# Mutating a nanobody against a bacterial glutaredoxin

A tyrosine in a loop, just ahead of the active-site cysteine pair, marked the patch of bacterial glutaredoxin against which this nanobody was modelled. All structures and binding outcomes here came from computation, and none was measured.

Target sequence: MATVEIYASPYCGYCHRAKRLLQDRNIPFEEIDVVMDPKRRQEMVQRAGGAQTVPQVFINGRHIGGSDQLAELDRAGRLQALLDTPENAAGADPA

Starting nanobody: QWQLVESGGGLVQAGGSLRLSCTASGFTGEIALMGWYRQTAGNEREWVAFILSDGGTIYADSVKGRFTISRDNAKNTVYLQMNSLKPEDTAVYYCATLASEKGSERLYWGQGTPVTVSS

Here is the predicted structure of the unmutated complex.
């Protein structure tokens, strides 16, 4: 089963767009609130290669990027392939 | 260039009051919230209180009933009224804002204003 994590804020419009995309496709995800939990914000920055913005989306441990990157992945028809690719597959970004 | 400028910190005896101010300027994106975090030496910052763009407020349990956040939209300024202060409220208080940046949002902090509550 795919693991989808989104670092976000409930007060962030771009975060809502990313979540809605996943919800519309019935993809379950864990939302991590970086405003209320500064420790998880630091975790996001580390995992995202220094990126300090929200949202930040991870699928099976792979850093996808933000709302625009998720939308582009979906538009290209590559989202399902990434969901189907286990975390241990090195370098398997469908972009 | 964005700025967050805090003021109003200082030394106060337990049971006393302080009012913190924070003025935001130079943000080109939409501001979703403003508020405060605080940090004691050697510890991570913790959130204290936020005011949302729609006027809603959120408080940490440790300050509910003692602290009040408010906003003057004309001055782009938020205030934290801190009453019934306790020694454990001693910290550097950081103004913060969540604001839009190029198709995403980012949390920004000010330089901080120290508050010391003596017993």
């Amino acid at each position: 089963m795919a693991t989808v994590e989104i670092y976000a804020s409930p007060y962030c419009g771009y975060c809502h767009r990313a979540k809605r995309l996943l919800q519309d496709r019935n993809i379950p995800f864990e939302e991590i609130d970086v405003v209320m939990d500064p420790k998880r914000r630091q975790e996001m920055v580390q995992r995202a290669g220094g990126a300090q913005t929200v949202p930040q989306v991870f699928i099976n441990g792979r850093h996808i990027g933000g709302s625009d990157q998720l939308a582009e992945l979906d538009r290209a028809g590559r989202l399902q392939a990434l969901l189907d690719t286990p975390e241990n597959a090195a370098g398997a970004d469908p972009a | 260039q964005w700025q967050l400028v805090e003021s109003g910190g200082g030394l106060v005896q337990a049971g006393g009051s302080l009012r913190l101010s924070c003025t935001a300027s130079g943000f080109t994106g939409e501001i979703a919230l403003m508020g405060w975090y605080r940090q004691t030496a050697g510890n991570e910052r913790e959130w204290v209180a936020f005011i949302l763009s729609d006027g809603g407020t959120i408080y940490a349990d440790s300050v509910k009933g003692r602290f009040t956040i408010s906003r003057d939209n004309a001055k782009n300024t938020v205030y934290l009224q801190m009453n019934s202060l306790k020694p454990e409220d001693t910290a550097v208080y950081y103004c913060a804002t969540l604001a839009s940046e190029k198709g995403s949002e980012r949390l920004y902090w000010g330089q901080g204003t120290p508050v010391t509550v003596s017993s």

Residues are numbered sequentially along each chain, not by an antibody scheme. In the starting model, that tyrosine, target Tyr11, met hydrophobic side chains from all three of the binder's complementarity-determining regions (CDRs). Framework and CDR2 aromatics covered target Val35, Met36 and Pro38, while CDR3 ran alongside target Gln52, Thr53 and Val54. Each round made one mutation in the running best, initially the starting nanobody.

## Round 1: Phe50Tyr

Binder Phe50, in CDR2, lay against target Val35 and Met36, and Phe50Tyr added a hydroxyl to its ring. Computed binding went down sharply. No reliable pose emerged, perhaps because a polar group is costly to bury against two hydrophobic side chains.

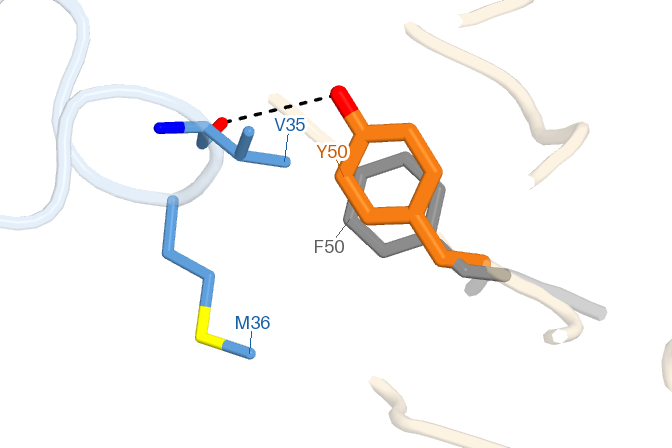
Phe50Tyr beside target Val35 and Met36, with the old side chain in gray, the new one in orange and target residues in blue. Each close-up shows one of several predicted models, with close polar atoms joined by dashes; the text counts only contacts that most of the models share.

## Round 2: Leu98Asp

Leu98Asp put a carboxylate in place of a CDR3 leucine that rested on target Tyr11. Predicted affinity was much lower, and the nanobody's placement became uncertain. Aspartate probably lost the hydrophobic contact while bringing a charge into nonpolar surroundings.

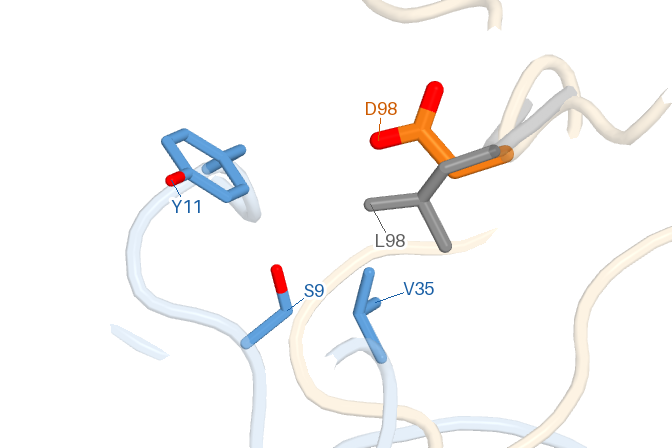
Leu98Asp laid onto the earlier design's pose, with target Ser9, Tyr11 and Val35.

## Round 3: Ser100Asp

Ser100, also in CDR3, only grazed target Tyr14 before it was mutated to aspartate. The predicted effect was strongly negative, with no dependable model of the complex. So faint a contact did not explain the loss, though the charge may have disturbed the loop.

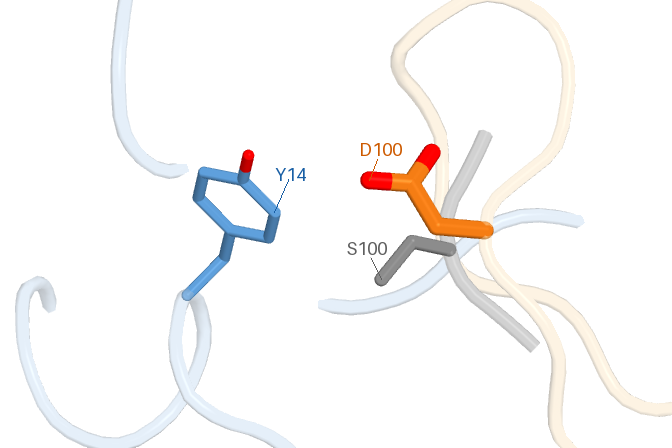
Ser100Asp superimposed on the earlier pose, near target Tyr14.

## Round 4: Arg106Tyr

CDR3 Arg106 lay along target Gln52 and hydrogen-bonded to it. With Arg106Tyr, computed binding went down. The new contacts could not be assigned, but a rigid ring plausibly failed to reproduce the bond made by the long, flexible arginine.

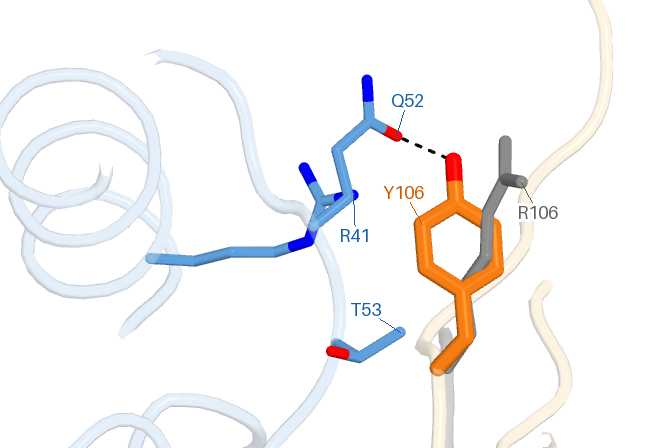
Arg106Tyr with target Arg41, Gln52 and Thr53.

## Round 5: Arg106Ser

Arg106Ser exchanged the same partner of target Gln52 for a small polar residue. Predicted affinity was lower, and the pose was unresolved. Serine can form hydrogen bonds, but it was probably too short to replace the arginine's bond or its packing.

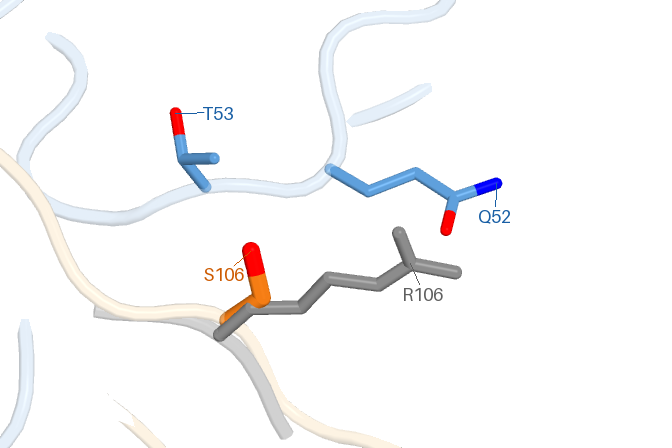
Arg106Ser next to target Gln52 and Thr53.

## Round 6: Glu105Leu

Glu105 in CDR3 touched target Cys12, and its backbone hydrogen-bonded to that of target Val54. Mutating it to leucine had a large negative predicted effect. No trustworthy pose remained; leucine's branched end may have fitted poorly where the two backbones came together.

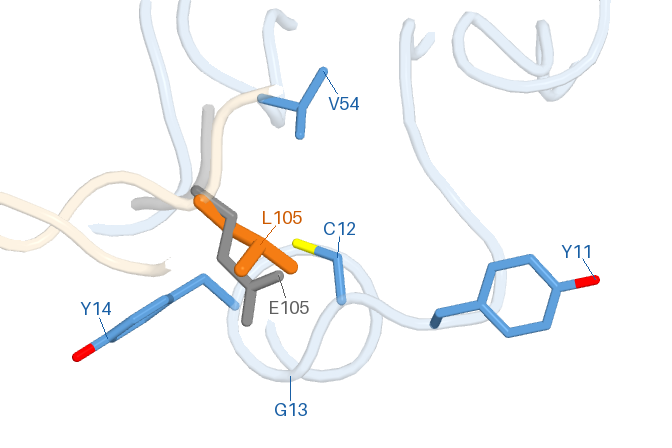
Glu105Leu laid onto the earlier pose, among target Tyr11, Cys12, Gly13, Tyr14 and Val54.

## Round 7: Leu98Tyr

Leu98Tyr placed a phenol ring where the CDR3 leucine had met target Tyr11. Predicted affinity came out lower, without a well-defined complex. As with aspartate, a polar group may have been unwelcome at this hydrophobic position.

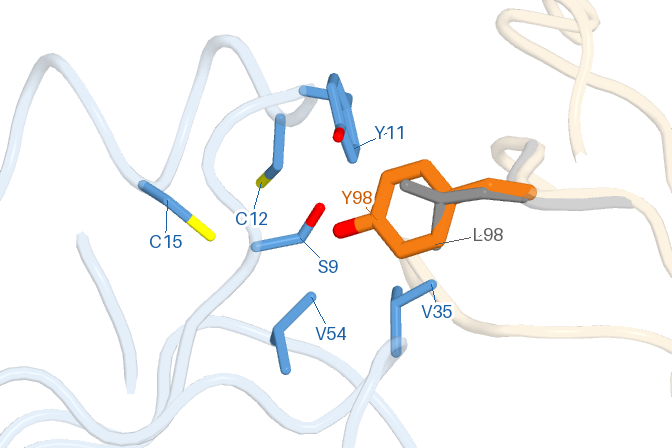
Leu98Tyr overlaid on the earlier pose, with target Ser9, Tyr11, Cys12, Cys15, Val35 and Val54.

## Round 8: Arg106Leu

Arg106Leu replaced the side chain that bonded to target Gln52 with a pure hydrocarbon. Computed binding went far down, and the binder could not be placed reliably. All three replacements had now fared worse than arginine, suggesting that both reach and hydrogen bonding mattered. The starting nanobody was still the running best.

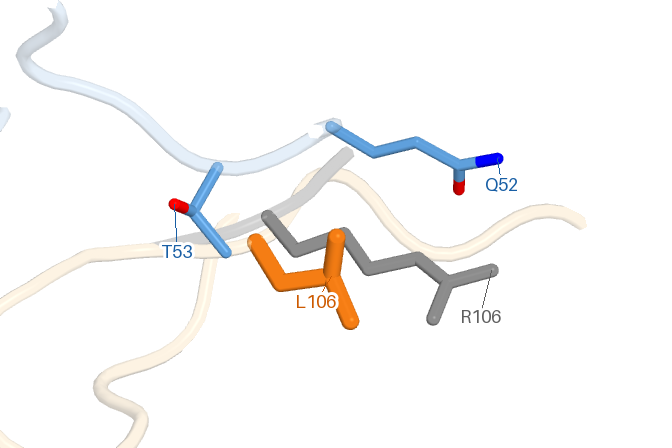
Arg106Leu beside target Gln52 and Thr53.

## Round 9: Ser104Gly

Ser104Gly removed a CDR3 side chain that sat against target Thr53. Predicted affinity was much higher, and this variant became the running best.

Gly104 only brushed target Tyr14, Thr53 and Val54, but contacts appeared elsewhere: binder Leu98 reached target Val35, and binder Leu107 met target Arg41. Glycine takes little room and permits unusual backbone angles, so it probably let the whole loop settle more favorably.

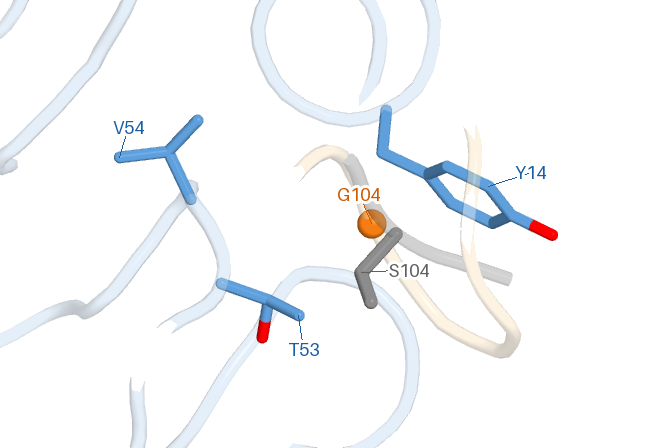
Ser104Gly with target Tyr14, Thr53 and Val54.

## Round 10: Gly103Tyr

With Gly104 carried forward, Gly103Tyr altered its CDR3 neighbor, which lightly touched target Tyr14, Val54, Pro55 and Asp68. The predicted effect was strongly negative. Despite its size, the tyrosine made only glancing contact with target Tyr14, Thr53, Val54 and Asp68. The loop likely lost glycine's freedom and gained little packing in return.

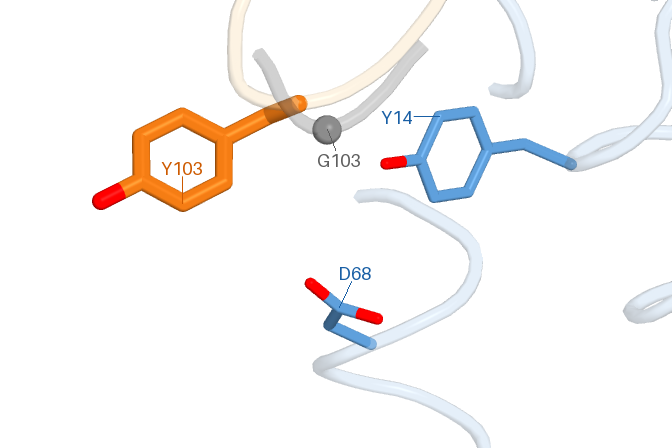
Gly103Tyr near target Tyr14 and Asp68.

## Round 11: Ala32Phe

Ala32 in CDR1 just reached target Tyr11. When it became phenylalanine, computed binding went down steeply. The ring's contact with that tyrosine was still marginal, so the contacts offered no clear explanation; its bulk may have displaced nearby binder residues.

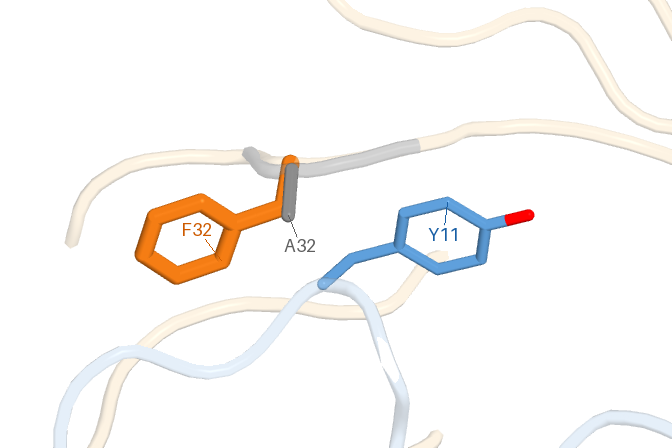
Ala32Phe beside target Tyr11.

## Round 12: Leu107Asn

Leu107Asn substituted an amide for the CDR3 leucine that now leaned on target Arg41. Predicted affinity was far lower, and no settled pose was found. An arginine's carbon stem and flat face offer packing surface, which leucine presumably used better than the polar asparagine could.

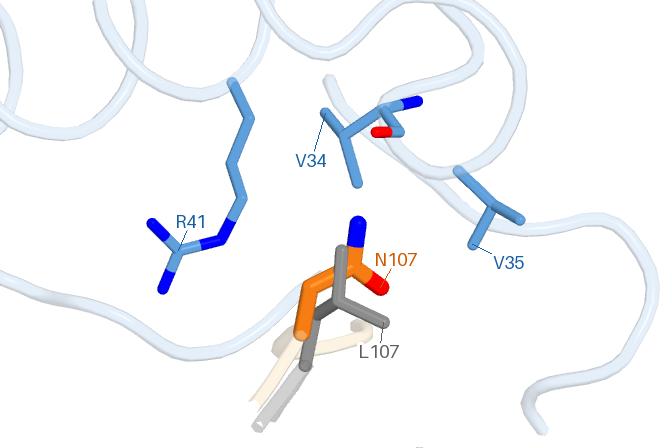
Leu107Asn placed on the earlier pose, with target Val34, Val35 and Arg41.

## Round 13: Glu105Ala

Glu105Ala trimmed to a methyl group the CDR3 residue that touched target Cys12 and paired with the backbone of target Val54. Computed binding went up, and the mutation joined Ser104Gly in the running best.

Alanine kept both interactions, and binder Leu98 regained a firm contact with target Tyr11. The carboxylate was evidently dispensable. Given the earlier result with leucine, small size seemed a likelier cause of the gain than hydrophobicity alone.

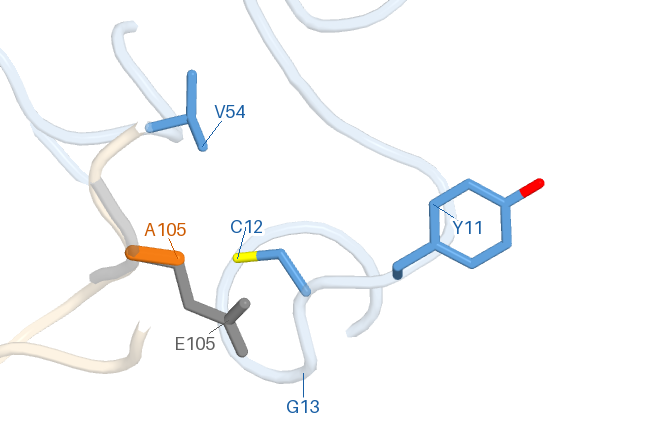
Glu105Ala among target Tyr11, Cys12, Gly13 and Val54.

## Round 14: Ala32Ile

Ala32Ile put a branched aliphatic side chain at the CDR1 position that skimmed target Tyr11. Predicted affinity was about the same, so alanine stayed. Isoleucine did pack against the tyrosine, but binder Leu98 lost its own contact there, and the two changes may have cancelled.

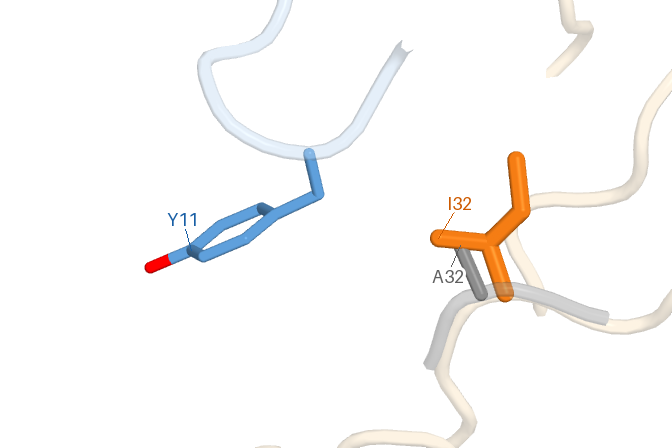
Ala32Ile next to target Tyr11.

## Round 15: Ile58Lys

By this stage, CDR2 Ile58 had only a faint contact with target Tyr11. The predicted effect of Ile58Lys was neutral, and it was not kept. Lysine lay against target Met36, probably using its methylene chain while its charge stayed in solvent.

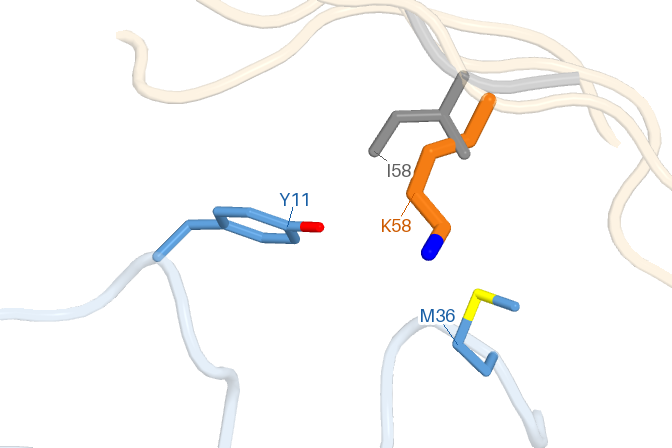
Ile58Lys with target Tyr11 and Met36.

## Round 16: Leu98Phe

Leu98Phe enlarged the CDR3 residue that contacted target Tyr11 and Val35. Computed binding hardly moved, and leucine was retained.

Phenylalanine kept both partners and added target Ser9, Cys12 and Val54. Binder Arg106 also reached target Thr53, but binder Leu107 parted from target Arg41, possibly offsetting the gains. Tolerance of this ring pointed to polarity as the trouble with aspartate and tyrosine, although those had been tested in the starting loop.

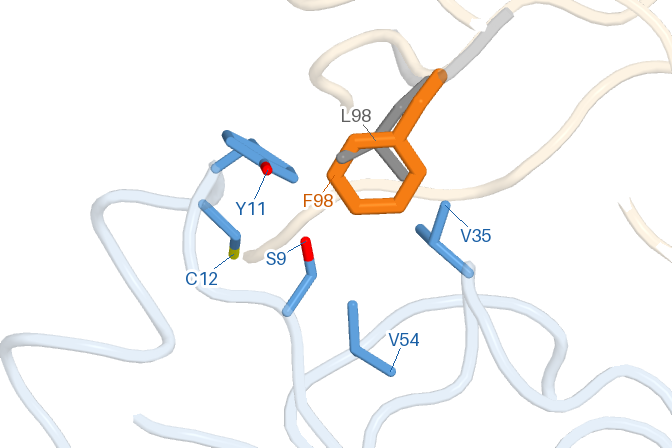
Leu98Phe among target Ser9, Tyr11, Cys12, Val35 and Val54.

## Round 17: Gly56Arg

Gly56Arg added a long, positively charged side chain at a CDR2 position with no persistent target contact. Predicted affinity was essentially unchanged, and the running best stood. Arginine found no lasting partner either, presumably because it lay outside the interface.

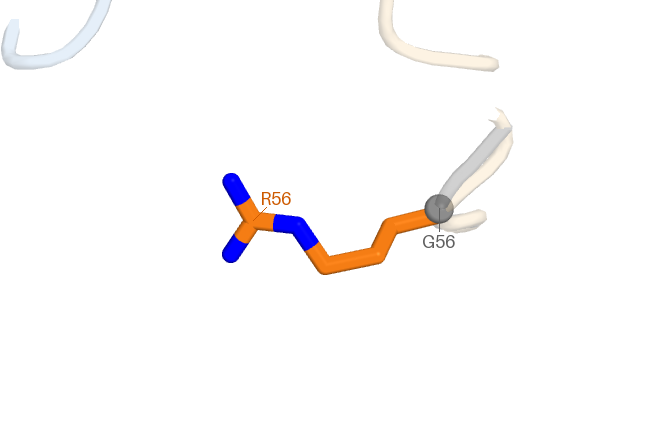
Gly56Arg, with no target residue close enough to be drawn.

## Round 18: Asp54Ser

Asp54Ser removed a negative charge from a CDR2 residue that likewise made no steady contact. Computed binding stayed level, and the mutation was left behind. Serine also remained clear of the target, suggesting that this charge contributed little.

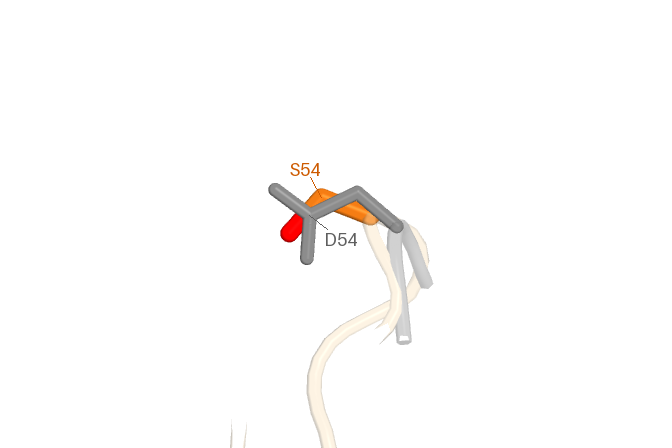
Asp54Ser, with no target residue near enough to appear.

## Round 19: Ala105Tyr

Ala105Tyr introduced a large ring where the CDR3 alanine touched target Cys12 and shared a backbone hydrogen bond with target Val54. The predicted effect was negative, so alanine remained. Tyrosine preserved both interactions and added packing against target Tyr14. The contacts alone did not account for the decline, but it fitted a preference for a small residue here.

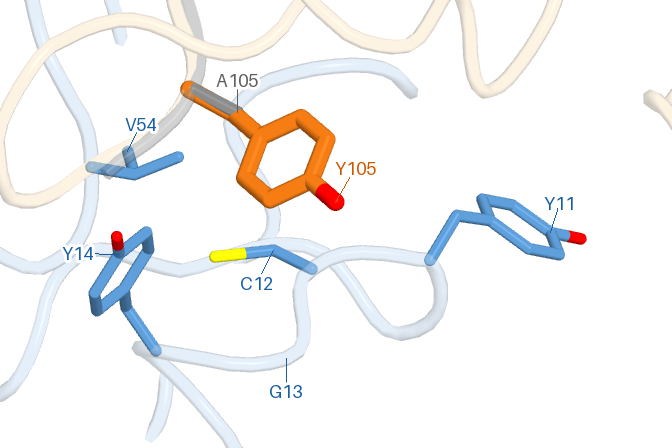
Ala105Tyr with target Tyr11, Cys12, Gly13, Tyr14 and Val54.

## The final design and what the target wants

The best design overall carried Ser104Gly and Glu105Ala, and its predicted affinity was much higher than that of the starting nanobody. Its modelled interface was well defined.

Final nanobody: QWQLVESGGGLVQAGGSLRLSCTASGFTGEIALMGWYRQTAGNEREWVAFILSDGGTIYADSVKGRFTISRDNAKNTVYLQMNSLKPEDTAVYYCATLASEKGGARLYWGQGTPVTVSS

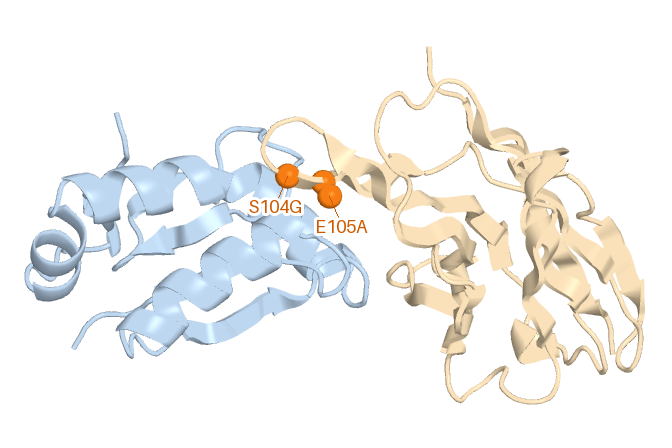
The whole final complex, with the target in pale blue, the binder in pale orange and the side chains that differ from the start as orange spheres.

The predictions favored hydrophobic cover for target Tyr11, Val35 and Met36. Binder Leu33, Leu52 and Leu98 gathered around the tyrosine, Phe50 and Leu98 met the valine, and Trp47 and Phe50 met the methionine. The binder's framework also supplied a hydrogen bond from Tyr37 to the backbone of target Val35, a salt bridge from Glu44 to target Lys39, and packing of Trp109 against target Arg41, though no mutation tested these.

In CDR3, the predictions favored glycine at 103 and 104 and alanine at 105, where the binder's backbone paired with target Val54. These small residues were flanked by longer ones: Glu101 against target Thr53, Arg106 hydrogen-bonding to target Gln52, and the nonpolar Leu107 against target Arg41.

By the same predictions, the changes to avoid were polar groups at binder positions 50, 98 and 107, aspartate at 100, phenylalanine at 32, bulk at 103 or 105, and loss of Arg106. The mutations tried at 54, 56 and 58 made little difference. Extra contacts from a larger side chain did not raise computed binding, and both gains came from making a CDR3 residue smaller.